Student: Which surface of the target, a DUF1090 domain-containing protein from unclassified Pseudomonas, does this nanobody cover, and with what? Here are the two starting chains.
Target: MIRQLSLLALLVASTAFSFADSGVSGCAAKRQTLQEKIEIARQHHNPDQVAGLQQALAQVEAHCHDGALQAERQAEIDEARQEIEQREMDLRDALSKGDPDKIAKRQAKLAEARAELEQAEAELAR
Starting nanobody: QVQLVESGGGLVQPGRSLRLSCAASGYISPFRRMAWYRQAPGKQRELVASIDFFGDTDYADSVKGRFTISRDNGKNTVYLQMNSLKPEDTAVYYCNVRYRRYWGQGTQVTVSS

Modelled complex:
């Protein structure tokens, strides 16, 4: 749980949209997020990351289109939902057998899968 | 169906570098995000770094400035350059497409003096 929250916080930090809800979405939002990541990398004196992110920004400017980006984000959501379904089946199986160590492990994996879906859904909204 | 094979792990001293490779056999949509994860003994698997087709990267705080993820779309290969390795980086490292449910064997990285 805590590790997932830390990972989600790192990824959600790229969703700093909570600072300013500009209504920007799709490829435009991706360009804006990349610009913000570049500035953060400069502030942390991380020149290799700056160069890599600048190249990514150029690739987005040249090749990103909203239809393909939305389709990919939807595919990620669909896969995350399949993961949850599988983890729920695994948990039901462990519960039927009553092995407390397996139950705890399956609960943790299910929580991880639910956090991944939440993140994938947040990515689509942008 | 895509197969992902991790390689490049090993035993190294602190402060040294390793480069991990993740070779994909099969089709991956050009917009799918690829990622490196790691799992240390007794810990949950955690996301280390991710990259999309455009080269847009994200990193866990614990590795920022030391690790670099990169992608060769022509070879369907993702790399993790790990510099300034610490004992805390010891783990089995896994490559996957984000949100995909199947995992490979991983590659062991051990950082010990």
């Amino acid at each position: 749980m805590i590790r997932q929250l830390s990972l989600l916080a790192l990824l959600v930090a790229s969703t700093a949209f909570s600072f300013a809800d500009s209504g920007v979405s799709g490829c435009a939002a991706k360009r804006q997020t990349l610009q913000e990541k570049i500035e953060i990398a400069r502030q942390h004196h991380n020149p290799d990351q700056v160069a890599g992110l600048q190249q990514a920004l150029a690739q987005v400017e040249a090749h990103c289109h909203d239809g393909a980006l939305q389709a990919e984000r939807q595919a990620e959501i669909d896969e995350a939902r399949q993961e949850i379904e599988q983890r729920e089946m695994d948990l039901r199986d462990a519960l039927s057998k009553g092995d407390p160590d397996k139950i705890a492990k399956r609960q943790a994996k299910l929580a991880e899968a639910r956090a991944e879906l939440e993140q994938a859904e947040a990515e689509l909204a942008r | 169906q895509v197969q992902l094979v991790e390689s490049g792990g090993g035993l190294v001293q602190p402060g040294r570098s390793l480069r991990l490779s993740c070779a994909a056999s099969g089709y991956i949509s050009p917009f799918r995000r690829m990622a490196w994860y790691r799992q240390a003994p007794g810990k949950q698997r955690e996301l280390v770094a991710s990259i999309d087709f455009f080269g847009d990267t994200d990193y866990a705080d614990s590795v920022k400035g030391r690790f670099t993820i990169s992608r060769d779309n022509g070879k369907n290969t993702v790399y993790l350059q790990m510099n300034s390795l610490k004992p805390e980086d010891t783990a089995v490292y896994y490559c996957n497409v984000r949100y995909r449910r199947y995992w490979g064997q991983g590659t062991q990285v051990t950082v010990s003096s």

Tutor: Mostly the faces of helices, in a patch rich in charge. The target offers acids (E72, E76, E79, E116, E123), bases (K30, K37, R73, R126) and a greasier area around L34, V60, C64 and A68. Every structure and every outcome we discuss is the output of a prediction model, not a laboratory measurement. Residues are numbered straight along each chain, not by an antibody scheme, and every mutation is in the nanobody.

In the starting design, CDR1 brings F31 onto the target's A68 and E72, and R32 into salt bridges with target E72 and E79. In CDR2, D52, D56 and D58 pair with target lysines, while F54 lies on K30, Q59, V60, H63 and C64. In CDR3, R98 pairs with target E116, and Y99 covers E76, A80, E116 and A120.

Student: Take Y59V+R98H first. In the parent, Y59 in CDR2 has no steady target contact, while R98 in CDR3 makes that salt bridge with target E116. What happens?

Tutor: A predicted loss, so the parent stays. The model no longer settles on a binding pose, which leaves no new contacts to read. Histidine is shorter than arginine and often uncharged, so a weaker pairing with E116 may contribute, but the two mutations aren't separated.

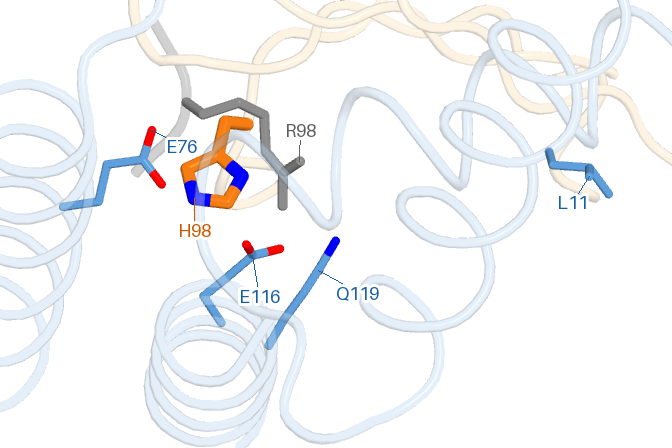
Close-up of R98H in CDR3, with the old side chain in gray, the new one in orange and the target's L11, E76, E116 and Q119 in blue. Throughout, dashed lines are the polar contacts of just the one model drawn; the discussion ignores those that don't recur across predictions.

Student: Next, F54L+Y99R. F54 covers target K30, Q59, V60, H63 and C64; Y99 covers E76, A80, E116 and A120. Could an arginine do well beside those glutamates?

Tutor: The charges look complementary, yet the result is a predicted loss, and the parent is unchanged. Again the model finds no pose it trusts. Both mutations remove an aromatic ring that lies on the target, which may matter more than the added charge. Which one costs more can't be told.

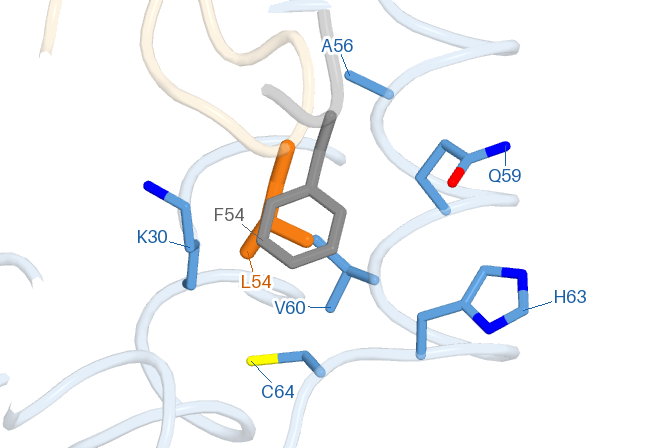
Close-up of F54L in CDR2, with the target's K30, A56, Q59, V60, H63 and C64.

Student: What about R32A+Y59F? R32 in CDR1 packs on target E72 and E76 and forms salt bridges with E72 and E79. Y59 still has no steady contact.

Tutor: The model predicts a loss here too, and the parent carries on. The pose becomes uncertain. Alanine has neither the charge nor the length to replace arginine among acids, so R32A is the likelier culprit, though Y59F came with it.

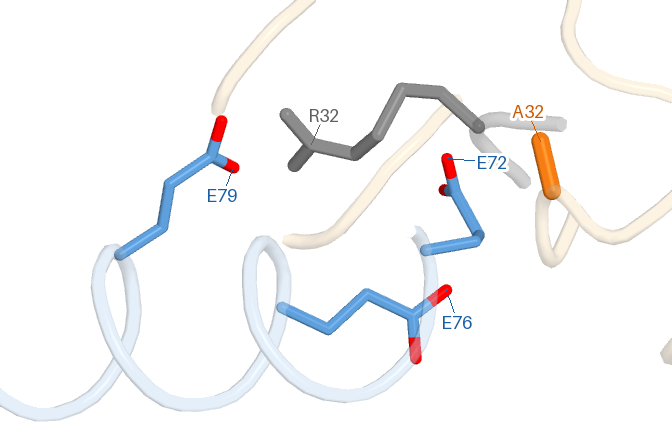
Close-up of R32A in CDR1, with the target's E72, E76 and E79.

Student: Now Y59D+Y99F. One position has no steady contact; the other is the CDR3 tyrosine on E76, A80, E116 and A120.

Tutor: Predicted binding is essentially unchanged, and the parent is kept. D59 still has no steady contact. F99 stays on target E76, E116 and A120, losing only A80. Phenylalanine keeps the aromatic ring and drops just the hydroxyl, which may be why so little changes.

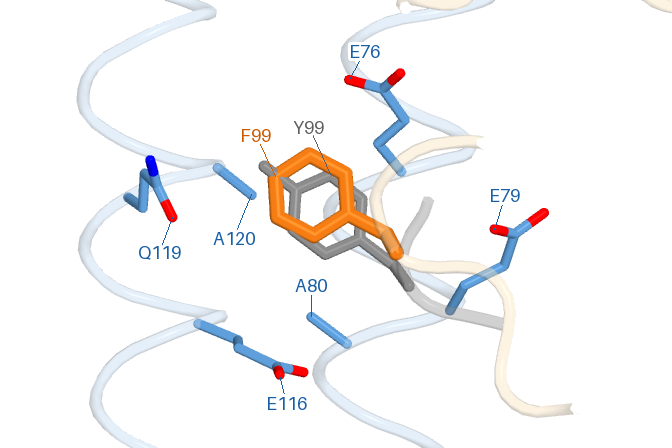
Close-up of Y99F in CDR3, with the target's E76, E79, A80, E116, Q119 and A120.

Student: R32H+F54L alters the CDR1 arginine that pairs with target E72 and E79, together with the CDR2 phenylalanine on K30, Q59, V60, H63 and C64. How does that fare?

Tutor: It is a predicted loss, with no dependable pose, so the parent holds. Histidine is a weaker positive partner for the glutamates than arginine, and leucine lacks phenylalanine's flat ring. Either could hurt; the pair doesn't say which.

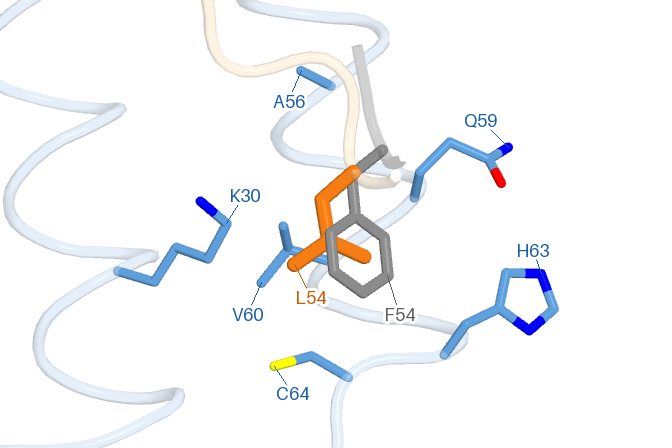
Close-up of F54L in CDR2, with the variant laid onto the earlier design's pose and the target's K30, A56, Q59, V60, H63 and C64 shown.

Student: Then D56S+Y99F. D56 in CDR2 forms salt bridges with target K30 and K37 and packs on L34. Y99 is on its usual E76, A80, E116 and A120.

Tutor: This one is a predicted loss as well; the parent stays in place and the pose is not trusted. Y99F made no difference when paired with Y59D, so suspicion falls on D56S. Serine is neutral and can't form salt bridges with the two lysines.

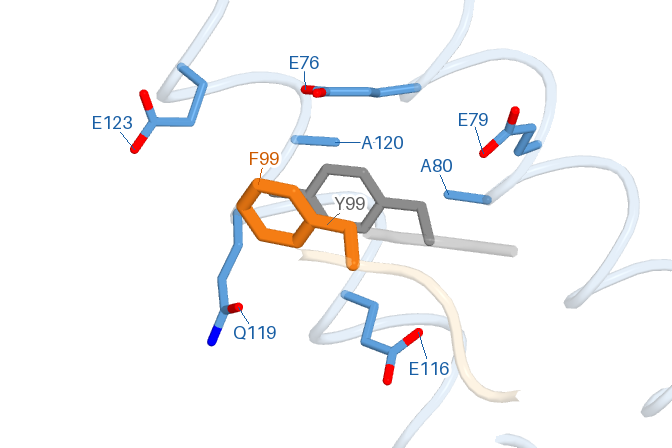
Close-up of Y99F in CDR3, with the target's E76, E79, A80, E116, Q119, A120 and E123.

Student: Consider G55Y+R101S. G55 in CDR2 only grazes target A56, and R101 in CDR3 has a similarly slight touch on E83.

Tutor: A predicted gain, so both mutations are carried into the new parent. Y55 now packs on target A56, while S101 still only grazes E83. The nanobody also shifts: F31 gains packing on C64 and a backbone H-bond to R73, while D56 and T57 lose their contacts with K37. A large side chain where glycine had none plausibly adds contact, but the shift and the second mutation blur the credit.

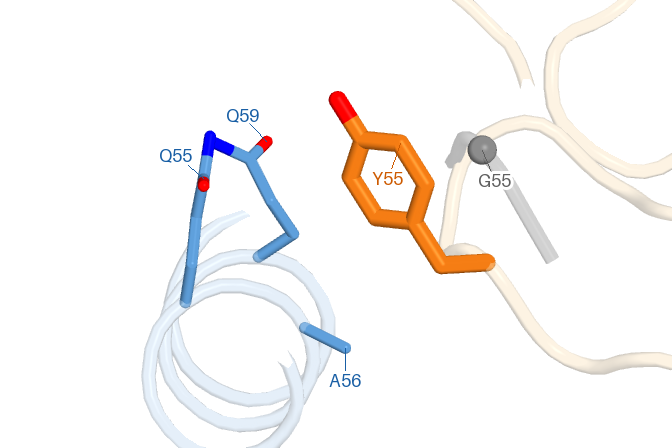
Close-up of G55Y in CDR2, with the target's Q55, A56 and Q59.

Student: From that parent, D58Y+S101T. D58 in CDR2 now has a salt bridge with target R126, but also sits near the like-charged E123. S101 just touches E83.

Tutor: Predicted binding suffers a loss, and the parent is retained. Neither Y58 nor T101 has a steady target contact, and F31's backbone H-bond to R73 disappears. Tyrosine relieves the repulsion from E123 but gives up the charge pairing with R126, which may be the poorer bargain.

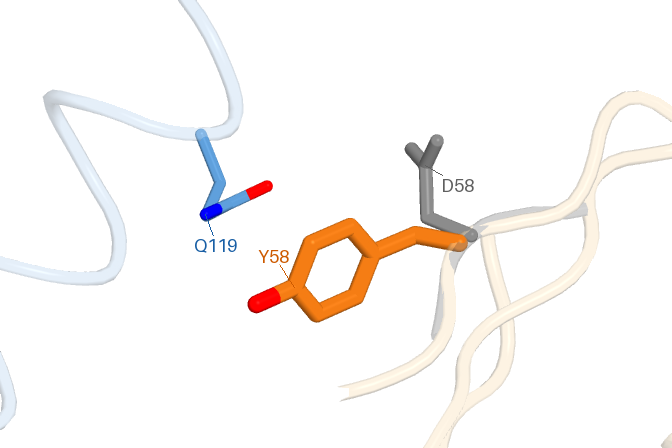
Close-up of D58Y in CDR2, with the old binder laid onto the new pose and the target's Q119 shown.

Student: Y55V+Y99K is next. Y55 packs on target A56. Y99 now packs on E76, E116, Q119 and A120, and its side chain H-bonds to the backbone of A120.

Tutor: That is a large predicted loss. The parent remains, and the model has no firm pose for the variant. Lysine could in principle pair with nearby glutamates, but it lacks an aromatic face, and valine is much smaller than tyrosine. The blame can't be divided.

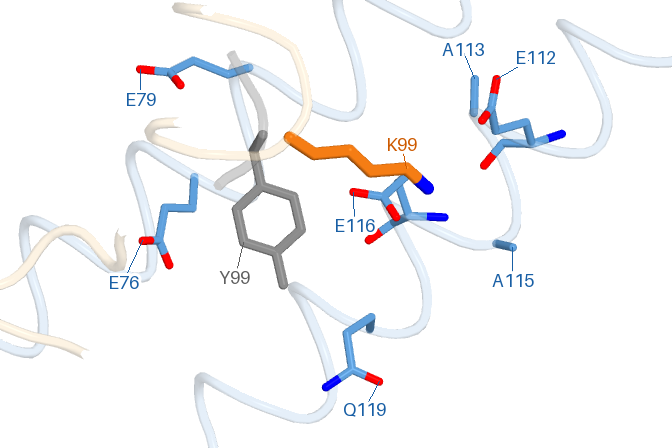
Close-up of Y99K in CDR3, with the variant laid onto the earlier design's pose and the target's E76, E79, E112, A113, A115, E116 and Q119 shown.

Student: F54V+R100S? F54 packs on target Q59, V60, H63 and C64, and R100 in CDR3 has no steady contact. Leucine was already tried at 54.

Tutor: Here the model predicts a large gain, and both mutations enter the parent. V54 packs on a different set, target K30, T33 and L34, and S100 lightly touches E79. With a shift in pose, R33 gains a salt bridge with E76, though D56 loses its own with K30. Small, greasy valine may suit this new pose, but R100S could share the credit. The earlier leucine came with other mutations in a different parent, so it is no direct comparison.

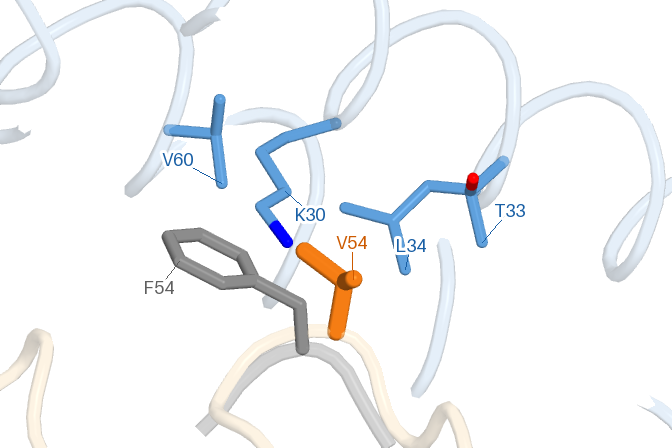
Close-up of F54V in CDR2, with the old binder laid onto the new pose and the target's K30, T33, L34 and V60 shown.

Student: Now F31Q+Y99H. F31 in CDR1 packs on target C64, A68, L69 and E72. Y99 packs on E76, Q119 and A120, with H-bonds to E123 and to A120's backbone.

Tutor: The outcome is a large predicted loss, so the parent is untouched. Q31 keeps its backbone H-bond to R73 but loses C64. H99 holds its packing, adds E116, and H-bonds to E116 and E123. Elsewhere, R33 loses its salt bridge with E76. Polar glutamine is a poor match for a greasy patch, a plausible reason that this pair can't prove.

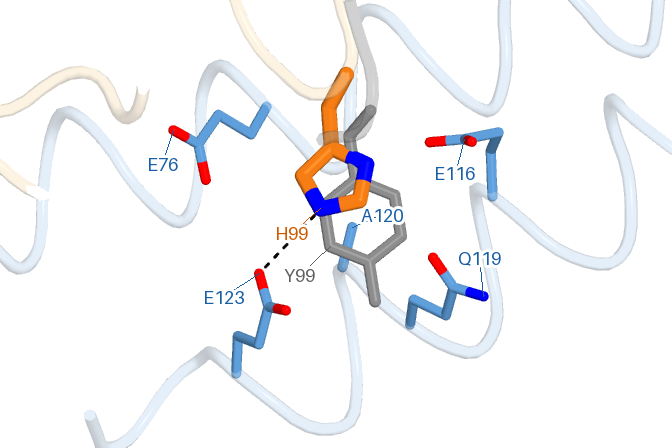
Close-up of Y99H in CDR3, with the target's E76, E116, Q119, A120 and E123.

Student: V54F+Y99H restores phenylalanine at 54, where valine packs on target K30, T33 and L34, and changes the same CDR3 tyrosine to histidine.

Tutor: A predicted loss, and V54 and Y99 both stay in the parent. F54 returns to target K30, Q59, V60, H63 and C64. H99 packs on E76, E116, Q119 and A120, with H-bonds to E116 and E123. F53 loses its packing on K30 and V60, so the bulkier F54 may be crowding its neighbor.

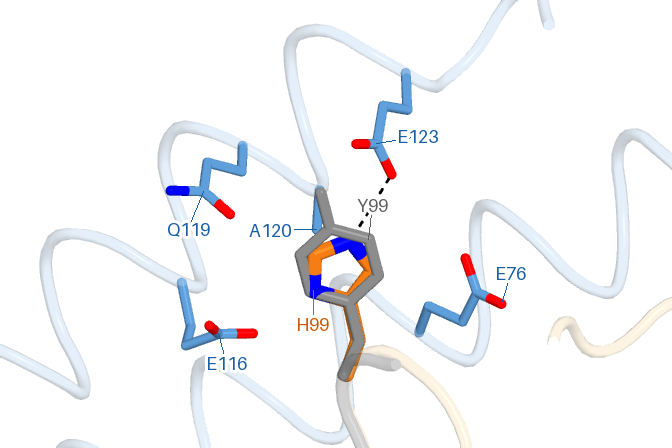
Close-up of Y99H in CDR3, with the target's E76, E116, Q119, A120 and E123.

Student: And F31Q+V54F, which swaps the CDR1 phenylalanine on C64, A68, L69 and E72 and the CDR2 valine on K30, T33 and L34?

Tutor: The prediction is a large loss; the parent is kept. Q31 packs only on target E72, and its backbone H-bond to R73 is gone. F54 covers Q59, V60, H63 and C64, while F53 leaves K30, V60 and L69. Losing greasy contact at 31 is a likely part of the cost.

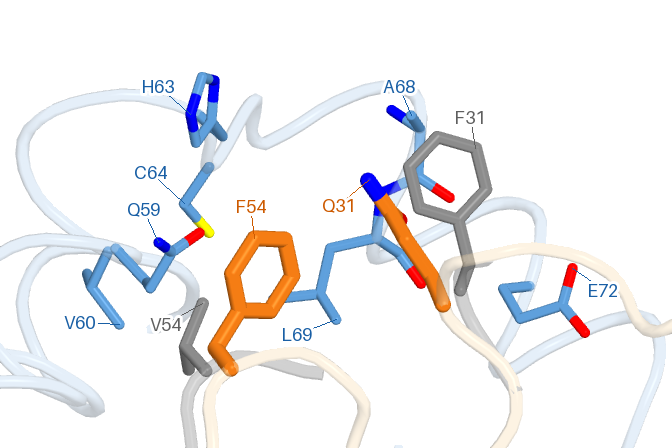
Close-up of F31Q and V54F, with the old binder laid onto the new pose and the target's Q59, V60, H63, C64, A68, L69 and E72 shown.

Student: V54F+S101R combines that phenylalanine with a change at S101, which has no steady contact in this parent.

Tutor: Another predicted loss, leaving the parent as it was. F54 packs on target K30, Q59, V60 and C64; R101 finds no steady contact. S29 loses its H-bond to E72, and R33 its salt bridge with E76. Phenylalanine's bulk may disfavor the pose that valine allows.

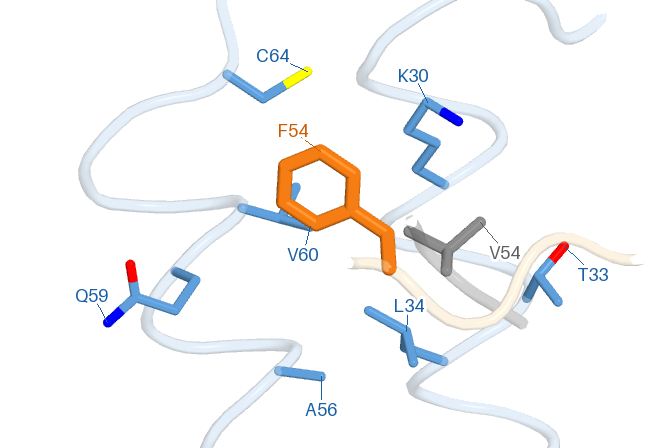
Close-up of V54F in CDR2, with the target's K30, T33, L34, A56, Q59, V60 and C64.

Student: What if Y99H and S101R come together? Y99 has its packing on E76, Q119 and A120 and its two H-bonds; S101 has nothing steady.

Tutor: No real change is predicted, and the parent stays. H99 keeps the packing and H-bonds to target E116 and E123, while R101 still lacks a steady contact. Histidine is also aromatic and polar, which may be why it substitutes tolerably. The comparison helps with earlier pairs: each of these mutations did worse alongside V54F, which points to V54F as the costly one.

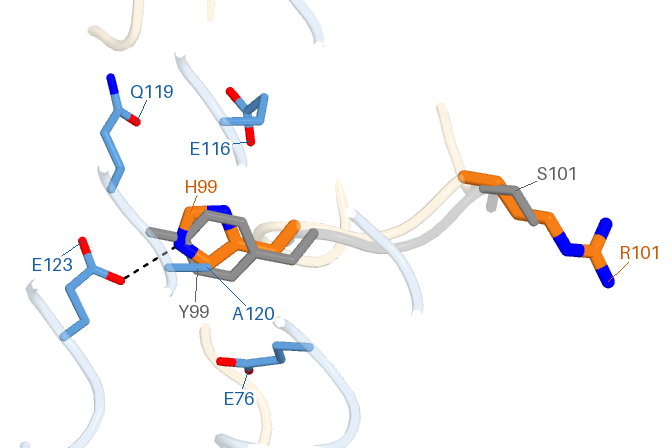
Close-up of Y99H and S101R in CDR3, with the target's E76, E116, Q119, A120 and E123.

Student: Y59H+Y99W keeps a ring at 99, but a larger one. Y59 is still without a steady contact, and Y99 has the same contacts as before.

Tutor: That yields a predicted gain, and both mutations join the parent. W99 packs on target E76, E116, Q119, A120 and E123, and its side chain H-bonds to E116 and to E116's backbone. H59 has no steady contact. R33 gives up its salt bridge with E76, yet R32 regains packing there. Tryptophan's broader aromatic surface is the likely source of the gain, though Y59H isn't ruled out.

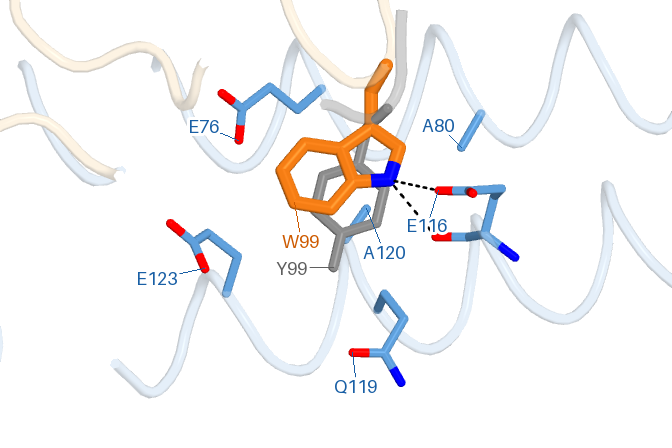
Close-up of Y99W in CDR3, with the target's E76, A80, E116, Q119, A120 and E123.

Student: Finally, Y55F+D58N. Y55 packs on target L34, L53 and A56, and D58 has its salt bridge with R126.

Tutor: A large predicted loss, so neither is adopted. F55 keeps L34 and L53, loses A56, and gains a backbone H-bond to K37. N58 merely brushes Q119. S29's H-bond to E72 and Y37's to E116 also vanish. Neutral asparagine can't keep the salt bridge with R126, a likely part of the cost, but the pair leaves the shares open.

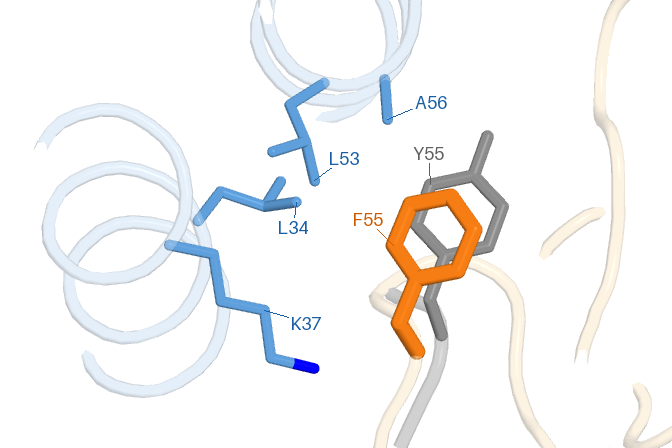
Close-up of Y55F in CDR2, with the target's L34, L53, A56 and K37.

Student: So which design ends up best?

Tutor: The parent from Y59H+Y99W. Relative to the start it carries F54V, G55Y, Y59H, Y99W, R100S and R101S, and it has a large predicted gain overall, with a confidently modelled interface.
Best design: QVQLVESGGGLVQPGRSLRLSCAASGYISPFRRMAWYRQAPGKQRELVASIDFVYDTDHADSVKGRFTISRDNGKNTVYLQMNSLKPEDTAVYYCNVRWSSYWGQGTQVTVSS

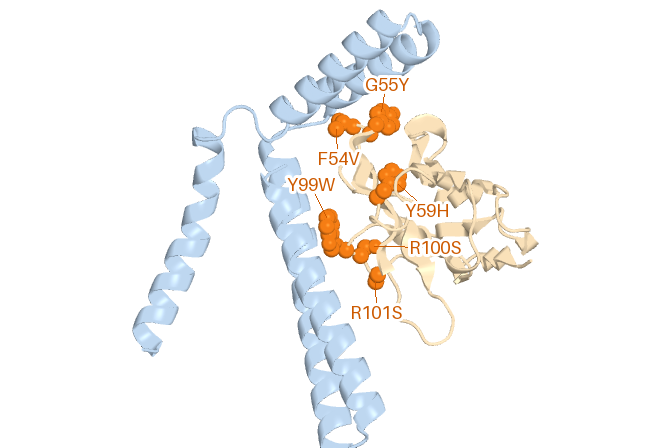
The whole final complex, with the target in pale blue, the binder in pale orange and the side chains that differ from the start as orange spheres.

Student: What, then, does this target want from a binder?

Tutor: The predictions favor matching its mix of greasy and charged patches. In CDR1, position 31 wants a greasy aromatic on the target's C64, A68 and L69; both pairs with glutamine there lose heavily. Position 32 favors arginine among E72, E76 and E79, since alanine and histidine both came with losses, though never alone.

In CDR2, position 54 favors small, greasy valine against K30, T33 and L34, at least in the later pose: phenylalanine loses with three different partners. Position 55 seems to reward tyrosine near L34, L53 and A56, but its evidence is all from pairs. Keep acids at 56 and 58, where they can meet K37 and R126; neutral replacements came with losses.

In CDR3, position 99 wants an aromatic beside E76, E116 and A120. Tryptophan looks best, phenylalanine and histidine can be tolerated, and lysine or arginine is best avoided despite the nearby acids. Arginine at 98 pairs with E116, and its one replacement, histidine, came with a loss. Positions 59 and 101 make little or no steady contact, so they offer less to build on.